# Nanobody substitutions against a ribonuclease P protein

The target is the ribonuclease P protein component from Chloroflexota.

Target sequence: MEKKFRLRKSKDFLQFRSGRKTYSDQLLRILFRFNCTSFSRVGFSVGKNVGNAVTRNRIKRRLREIVVLSDLLSSFQGDLIIIAKPNSGKSSFDDIRNSLISLVKRI

Starting nanobody, numbered sequentially along the chain: QVQLQESGGGLVQPGGSLRLSCAASGSLLSIDSVGWYRQPPGKQREWVATISRSGRTLYADSVKGRFAISRDNAKNTVYLQMNDLKPEDTAVYYCNAYENDEESWGQGTQVTVSS

Predicted complex (target, then binder):
């Protein structure tokens, strides 16, 4: 996934302090905010509460893969942060994918 | 905030089945997802299953193939069908729900699987 479609820096995440929509299920939380660019962007937040470093890296990689394979950025116009909850560390790829797709449909 | 009430817990022999119910005070159509958690004796609460508003289901690996979550929108109730129960399934079972980002919990129902 090209870097221009990524929210990676601290200032990118700080924009979500206001004007955001939030949706959750038992595996993930998403934050959505309208942006002024011509394309959508996505950021990932996988904290220590999800598991050890191996688990956190696996979950982040799976989330990135789901975004690409599902063409998720074409489903909305704006900036999206995907936040992993602890249960996602114990879940299959397909369950994480189904959670994310269901949440994005709420935008 | 939606109110949730679990029922259907009880004592069952290994290999047996139970169906838990989670009744919501309002319409399930306004609730984005409903999940089941369980807390085994002396252990931390753990996620079991989730059903989304659209009916898509998610399961923890430890219960796949044995448990089934379902919903009845007309009765505003979510069910957890538990089959092939094992002693390690003994726990207090809680339902929870998300409405957007707001989380609600029931008070729990005891399931005991004893040989």
């Amino acid at each position: 996934m090209e870097k221009k479609f990524r929210l990676r820096k601290s200032k990118d995440f700080l924009q979500f302090r206001s004007g955001r929509k939030t949706y959750s299920d038992q595996l993930l939380r998403i934050l959505f905010r309208f942006n002024c660019t011509s394309f959508s962007r996505v950021g990932f937040s996988v904290g220590k509460n999800v598991g050890n470093a191996v688990t956190r890296n696996r979950i982040k990689r799976r989330l990135r893969e789901i975004v690409v394979l599902s063409d998720l950025l074409s489903s909305f116009q704006g900036d999206l942060i995907i936040i992993a909850k602890p249960n996602s560390g114990k879940s299959s790829f397909d369950d994480i994918r189904n959670s994310l797709i269901s949440l994005v449909k709420r935008i | 905030q939606v109110q949730l009430q679990e029922s259907g817990g009880g004592l069952v022999q290994p290999g047996g089945s139970l169906r838990l119910s989670c009744a919501a005070s309002g319409s399930l159509l306004s609730i984005d997802s409903v999940g089941w958690y369980r807390q085994p004796p002396g252990k931390q609460r753990e996620w079991v299953a989730t059903i989304s508003r659209s009916g898509r289901t998610l399961y923890a690996d430890s219960v796949k193939g044995r448990f089934a979550i379902s919903r009845d929108n007309a009765k505003n109730t979510v069910y957890l069908q538990m089959n092939d129960l094992k002693p390690e399934d003994t726990a207090v079972y809680y339902c929870n729900a998300y409405e957007n980002d707001e989380e609600s919990w029931g008070q729990g129902t005891q399931v005991t699987v004893s040989s």

All structures and effects on binding here are computed from predictions of the interface, not measured.

## 1. What does R56P do in CDR2?

R56P is expected to enhance affinity greatly. The binder's arginine rests against target N98, and proline keeps that contact. Hydrogen bonds appear nearby, from binder S54 to target S102 and from the backbone of binder Y59 to target D95. Proline restricts backbone motion, so it may hold the loop in a shape that suits this target helix. The candidate becomes the baseline.

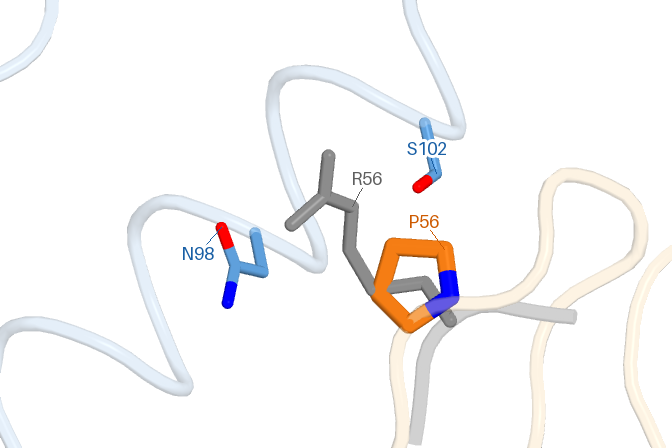
R56P beside target N98 and S102, with the old side chain in gray, the new one in orange and target residues in blue. Here and below, any dashes link polar atoms that lie close in one sampled model; the text counts only contacts that most of the models share.

## 2. How does S52F fare in the same loop?

With S52F, the modelled interaction gets weaker. Serine only grazes target S102, while phenylalanine reaches target D25, N98, S99 and S102. However, both recently gained hydrogen bonds disappear, as does the contact between binder S33 and target D25. The ring may be displacing its neighbours to make room. The baseline keeps S52.

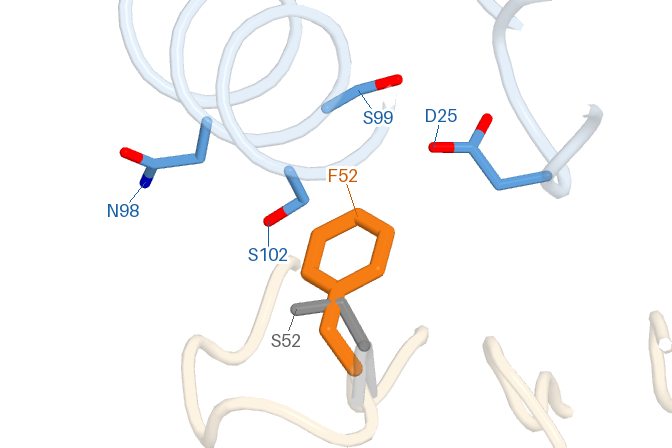
S52F with target D25, N98, S99 and S102.

## 3. What happens with S54F?

This CDR2 substitution outperforms the baseline in silico. Serine's hydrogen bond to target S102 gives way to a ring lying against S102, K105 and R106. Lysine and arginine have long hydrocarbon stems, and covering them plausibly repays the lost bond. F54 joins P56 in the baseline.

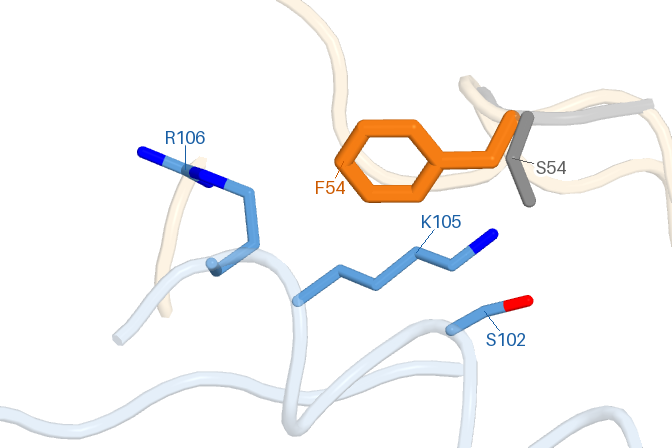
S54F with target S102, K105 and R106.

## 4. What comes of combining S33N, F54R and Y98K?

Together they are expected to reduce affinity sharply, and the binder has no reliable predicted placement. In the baseline, S33 in CDR1 hydrogen-bonds to target Q26, and F54 covers target S102, K105 and R106. Y98 in CDR3 lies along target S24, D25 and Q26 and hydrogen-bonds to K85. Replacing both rings with positive side chains near positive target residues could be costly, but the individual effects cannot be separated. None is kept.

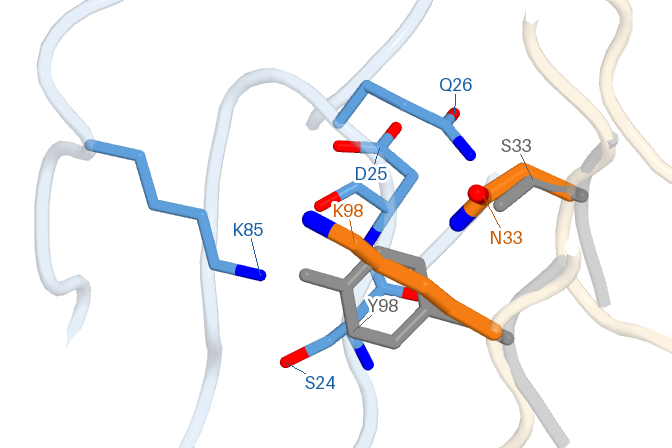
Y98K and S33N overlaid on the baseline pose, with target S24, D25, Q26 and K85.

## 5. What does S52F do alongside F54?

Here S52F underperforms badly in silico. The baseline's S52 now hydrogen-bonds to target S102, a bond phenylalanine cannot make, and the candidate has no dependable pose. Two nearby rings may crowd this part of the interface, though there are no new contacts to confirm that. S52 stays.

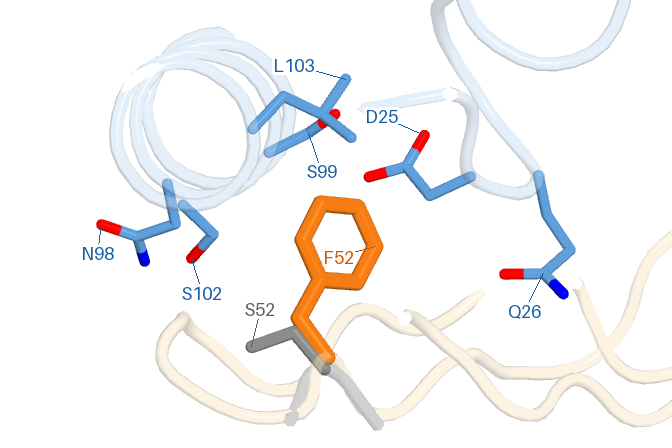
S52F overlaid on the baseline pose, with target D25, Q26, N98, S99, S102 and L103.

## 6. How does CDR3 respond to Y98S?

The modelled interaction gets much weaker with Y98S, leaving the binder's position uncertain. Serine retains a hydroxyl, but it is probably too short to span target S24, D25 and Q26 or to reach K85 as tyrosine does. The baseline retains Y98.

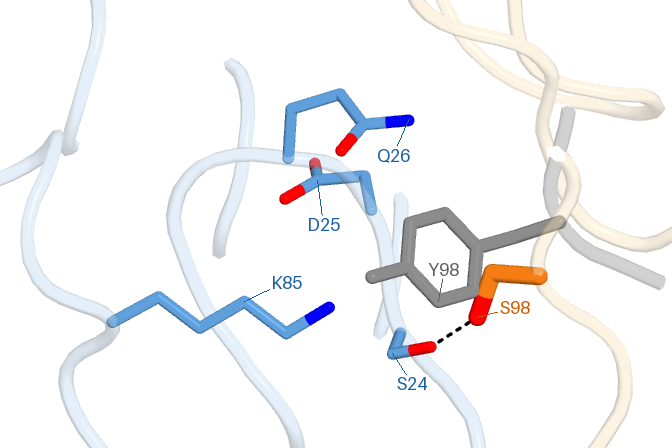
Y98S with target S24, D25, Q26 and K85.

## 7. What is the effect of D101Y?

A large drop in affinity is expected from D101Y, and no convincing complex emerges. This CDR3 aspartate touches target T22, hydrogen-bonds to S24 and forms a salt bridge with R29. Tyrosine removes the charge and adds bulk, either of which could upset that arrangement. D101 remains.

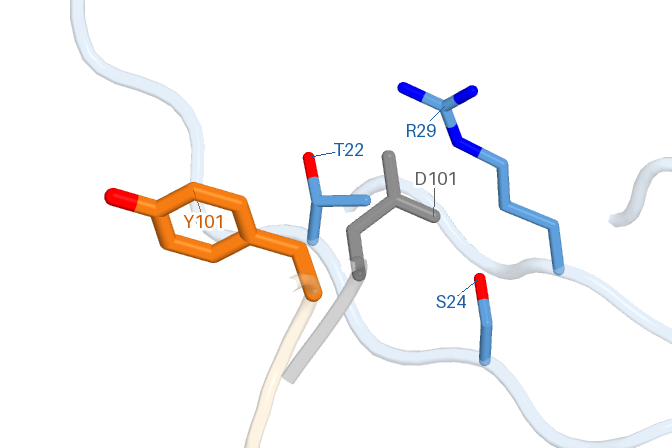
D101Y with target T22, S24 and R29.

## 8. What about G35N in CDR1?

G35N falls far short of the baseline in silico and yields no trustworthy pose. Glycine only brushes target Q26, so its own contacts explain little. Its lack of a side chain may leave space for Q26, which several other binder residues hold. The substitution is dropped.

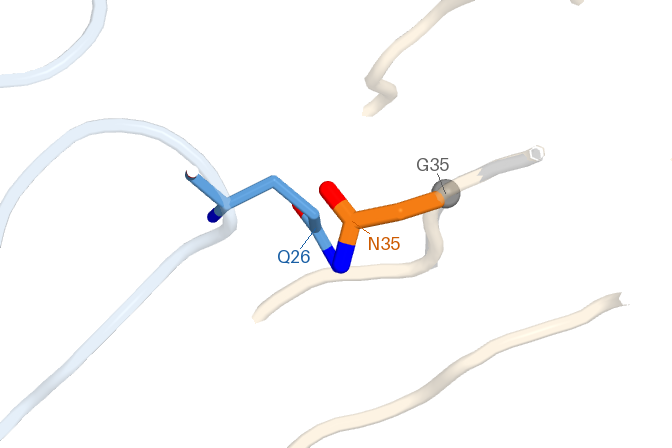
G35N overlaid on the baseline pose, with target Q26.

## 9. How do S52F, F54P and L58A behave together?

These CDR2 substitutions are expected to enhance affinity. Binder F52 trades serine's hydrogen bond for contacts with target D25, L27, N98, S99 and S102. P54 touches only S102, giving up K105 and R106. A58 keeps target D95 but releases L27 and S99, and binder K64 loses its hydrogen bond to target S92.

The ring at 52 thus takes over surface that L58 covered, suggesting that smaller neighbours let it fit. This candidate alone cannot apportion the credit. All three enter the baseline, alongside P56.

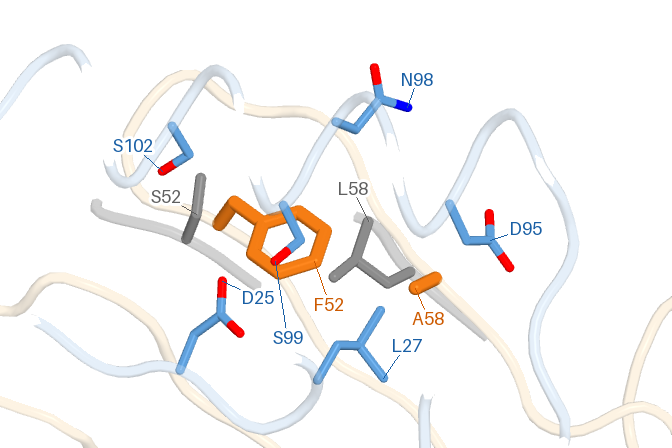
S52F and L58A with target D25, L27, D95, N98, S99 and S102.

## 10. Where does F52L lead?

F52L weakens the modelled interaction. Leucine still meets target D25 and N98 but misses L27, S99 and S102, and framework residue W47 loses contact with target Q26. Although hydrophobic, leucine seems to fill the space less fully than a flat ring. F52 stays.

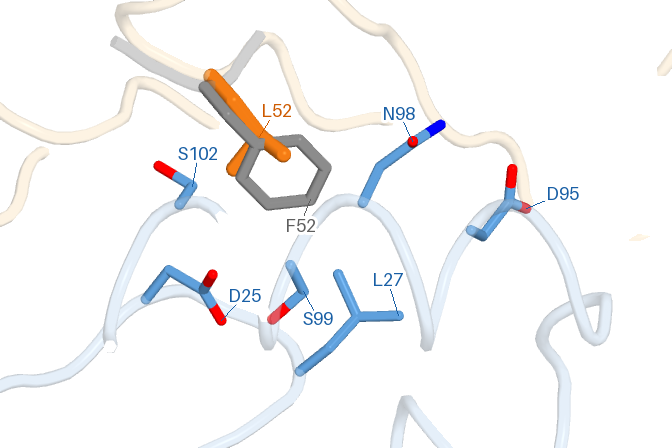
F52L with target D25, L27, D95, N98, S99 and S102.

## 11. And F52T?

Threonine at 52 underperforms in silico by a wide margin. It touches and hydrogen-bonds to target S102 but abandons the ring's other partners. Binder K64 regains its bond to target S92 and binder D101 settles against target R29, while binder N100 leaves target Y23. With alanine at 58, a small residue at 52 probably leaves too much surface uncovered. The baseline is unchanged.

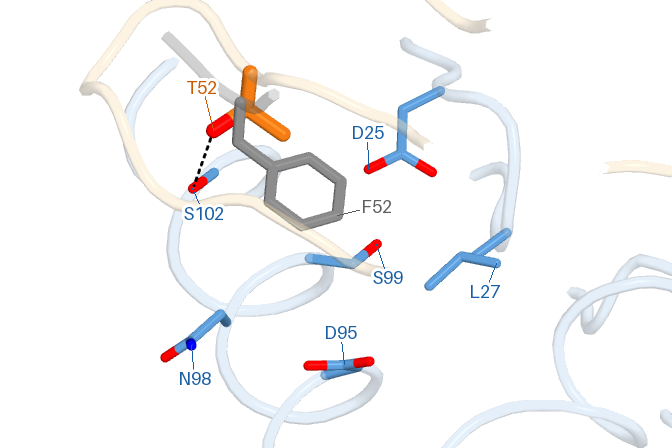
F52T with target D25, L27, D95, N98, S99 and S102.

## 12. What follows from D32L, F52Y and R53H?

The modelled interaction becomes far weaker. In CDR1, L32 still touches target R106 but cannot form aspartate's salt bridge. Binder Y52 gains a hydrogen bond to target D25 while losing L27 and N98. Binder H53 removes arginine's positive charge from beside R106, but also its contact there, and only skims target S102. Binder P54 loses S102 too. The losses appear to outweigh the gains, with no single substitution clearly responsible, and none is carried forward.

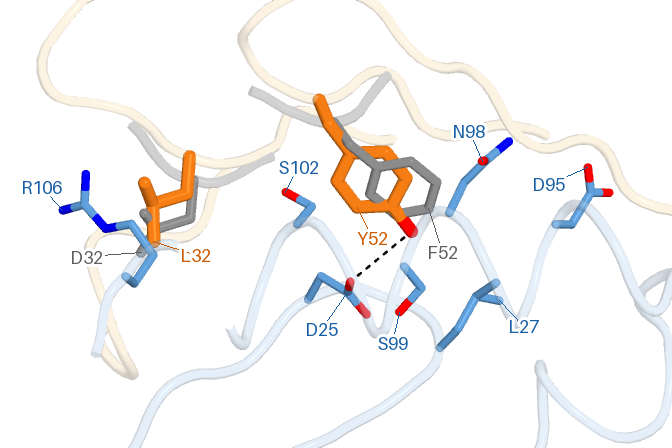
F52Y and D32L with target D25, L27, D95, N98, S99, S102 and R106.

## 13. How does S30E affect the interface?

S30E leaves predicted affinity essentially unchanged. This CDR1 serine lies at the fringe of target R106. Glutamate could in principle pair with that arginine, but it makes no persistent target contact, and binder R53 stops resting against R106. An opposite charge in the vicinity is apparently not enough. The baseline keeps S30.

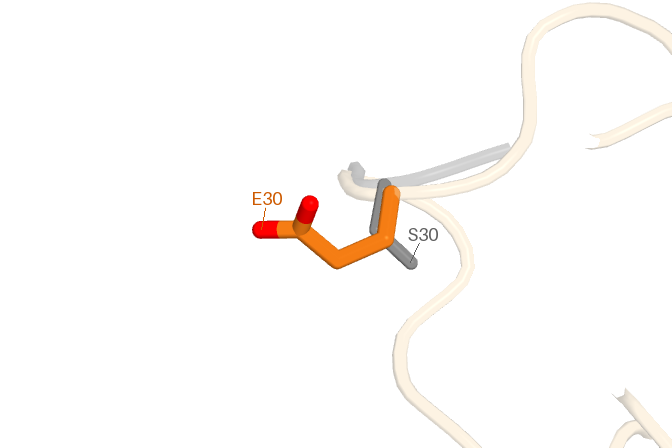
S30E, with no target residue close enough to be drawn.

## 14. What do D32E, V34N and P54S do as a set?

They are expected to reduce affinity substantially. Binder E32 preserves the salt bridge to target R106, and N34, like valine, hardly meets target Q26. Binder S54 exchanges proline's contact with target S102 for glancing ones with N98, S102 and K105. Binder F52 also loses S102, and binder N100 loses its hydrogen bond to R106.

Position 34 usually faces a nanobody's core, so asparagine might disturb the fold, while serine might loosen CDR2. Neither idea is tested separately, and the set is discarded.

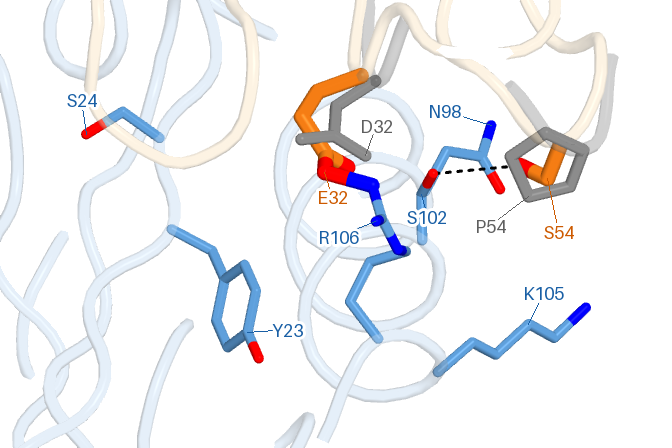
D32E and P54S with target Y23, S24, N98, S102, K105 and R106.

## 15. What does Y98K do by itself?

Y98K heavily underperforms in silico, with no well-defined binding pose. Lysine offers no flat face for target S24, D25 and Q26, and it replaces the hydrogen-bond partner of target K85 with a like charge. Since serine also fares poorly here, tyrosine's shape and reach probably matter beyond any charge effect. Y98 is retained.

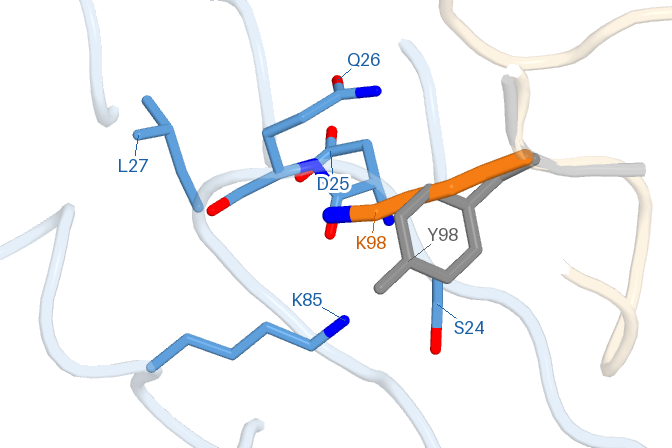
Y98K overlaid on the baseline pose, with target S24, D25, Q26, L27 and K85.

## 16. What happens when A58L restores the original residue?

The modelled interaction gets much weaker, and the binder can no longer be placed reliably. Alanine touches only target D95. Leucine previously reached target L27 and S99 as well, which binder F52 now occupies, so the two probably compete for space. This isolates A58 as important in the presence of F52 and P54, and it fits the poor showing of S52F in candidates 2 and 5, both carrying L58. A58 stays.

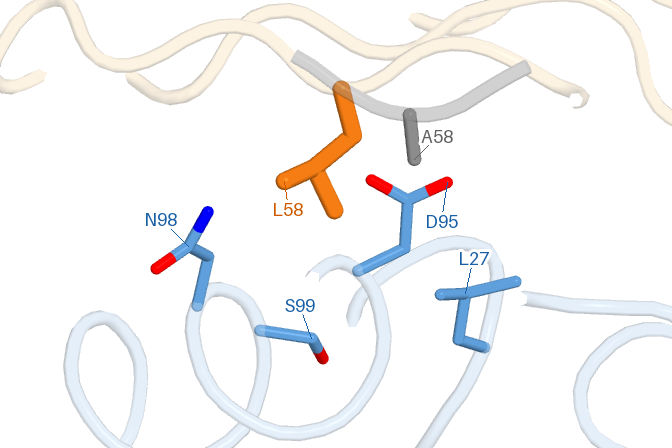
A58L with target L27, D95, N98 and S99.

## 17. How does the combination of S33H, F52R and T57Y fare?

Affinity is expected to fall steeply, and the predicted pose is unreliable. Binder S33 sits against target D25 and hydrogen-bonds to Q26, F52 bridges the target's loop and helix, and T57 in CDR2 lightly touches target D95 and N98. Added bulk at 33 or 57, or a charge in the ring's place, could each be responsible. The baseline stands.

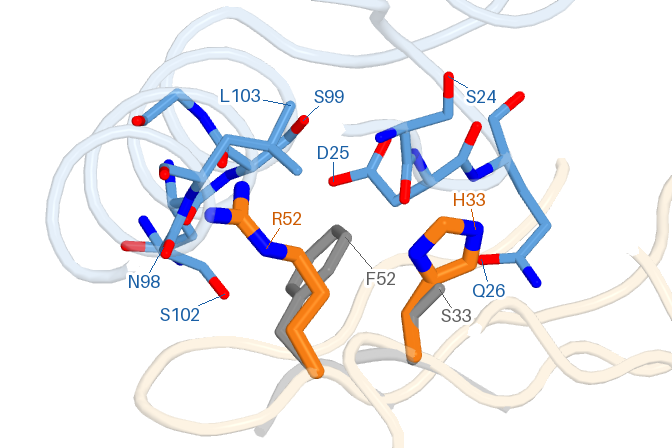
F52R and S33H overlaid on the baseline pose, with target S24, D25, Q26, N98, S99, L100, S102 and L103.

## 18. What results from S33E, T50S and P54K?

This candidate underperforms severely in silico and has no credible placement on the target. In the baseline, binder S33 and the CDR2 residue T50 both hydrogen-bond to target Q26, while P54 meets target S102. Glutamate at 33 could repel target D25, serine at 50 lacks threonine's methyl group, and lysine at 54 could repel target K105 and R106. These remain unseparated possibilities, and none of the substitutions is adopted.

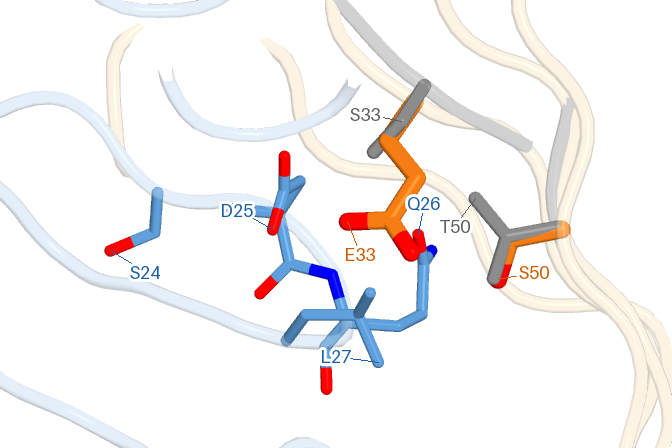
S33E and T50S overlaid on the baseline pose, with target S24, D25, Q26 and L27.

## Which design comes out best, and what does the target want?

Candidate 9 is the best overall, carrying S52F, S54P, R56P and L58A relative to the start. It far outperforms the starting nanobody in silico, and its interface is predicted with confidence.

Final sequence: QVQLQESGGGLVQPGGSLRLSCAASGSLLSIDSVGWYRQPPGKQREWVATIFRPGPTAYADSVKGRFAISRDNAKNTVYLQMNDLKPEDTAVYYCNAYENDEESWGQGTQVTVSS

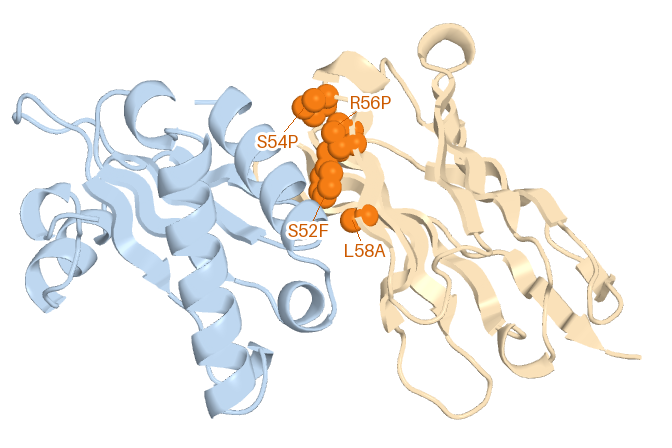
The final complex, with the target in pale blue, the binder in pale orange and side chains that differ from the start as orange spheres.

The predictions favor a CDR2 that fits closely between the target's D25–L27 loop and the helix bearing D95, N98, S99 and S102. That means proline at binder position 56 and phenylalanine at 52, provided 58 is small. Proline at 54 accompanies this arrangement, although its own contribution is not isolated.

Around target Q26, the favored design keeps hydrogen bonds from binder S33, T50 and N96, contacts from framework Y37 and W47, and glycine at 35. In CDR3, the predictions favor tyrosine at 98 to cover target S24–Q26 and reach K85, and aspartate at 101 to pair with target R29. Binder N100 bonds backbone to backbone with target S24, while binder D32 and K64 form salt bridges with target R106 and D95, respectively. These last three roles are not tested individually.

The predictions argue against shrinking F52 once 58 is alanine, crowding it with leucine at 58, adding a side chain at 35, or giving up Y98 or D101. Because the same ring at 52 features in both weaker and stronger modelled interactions, a side chain here is best chosen together with its neighbours.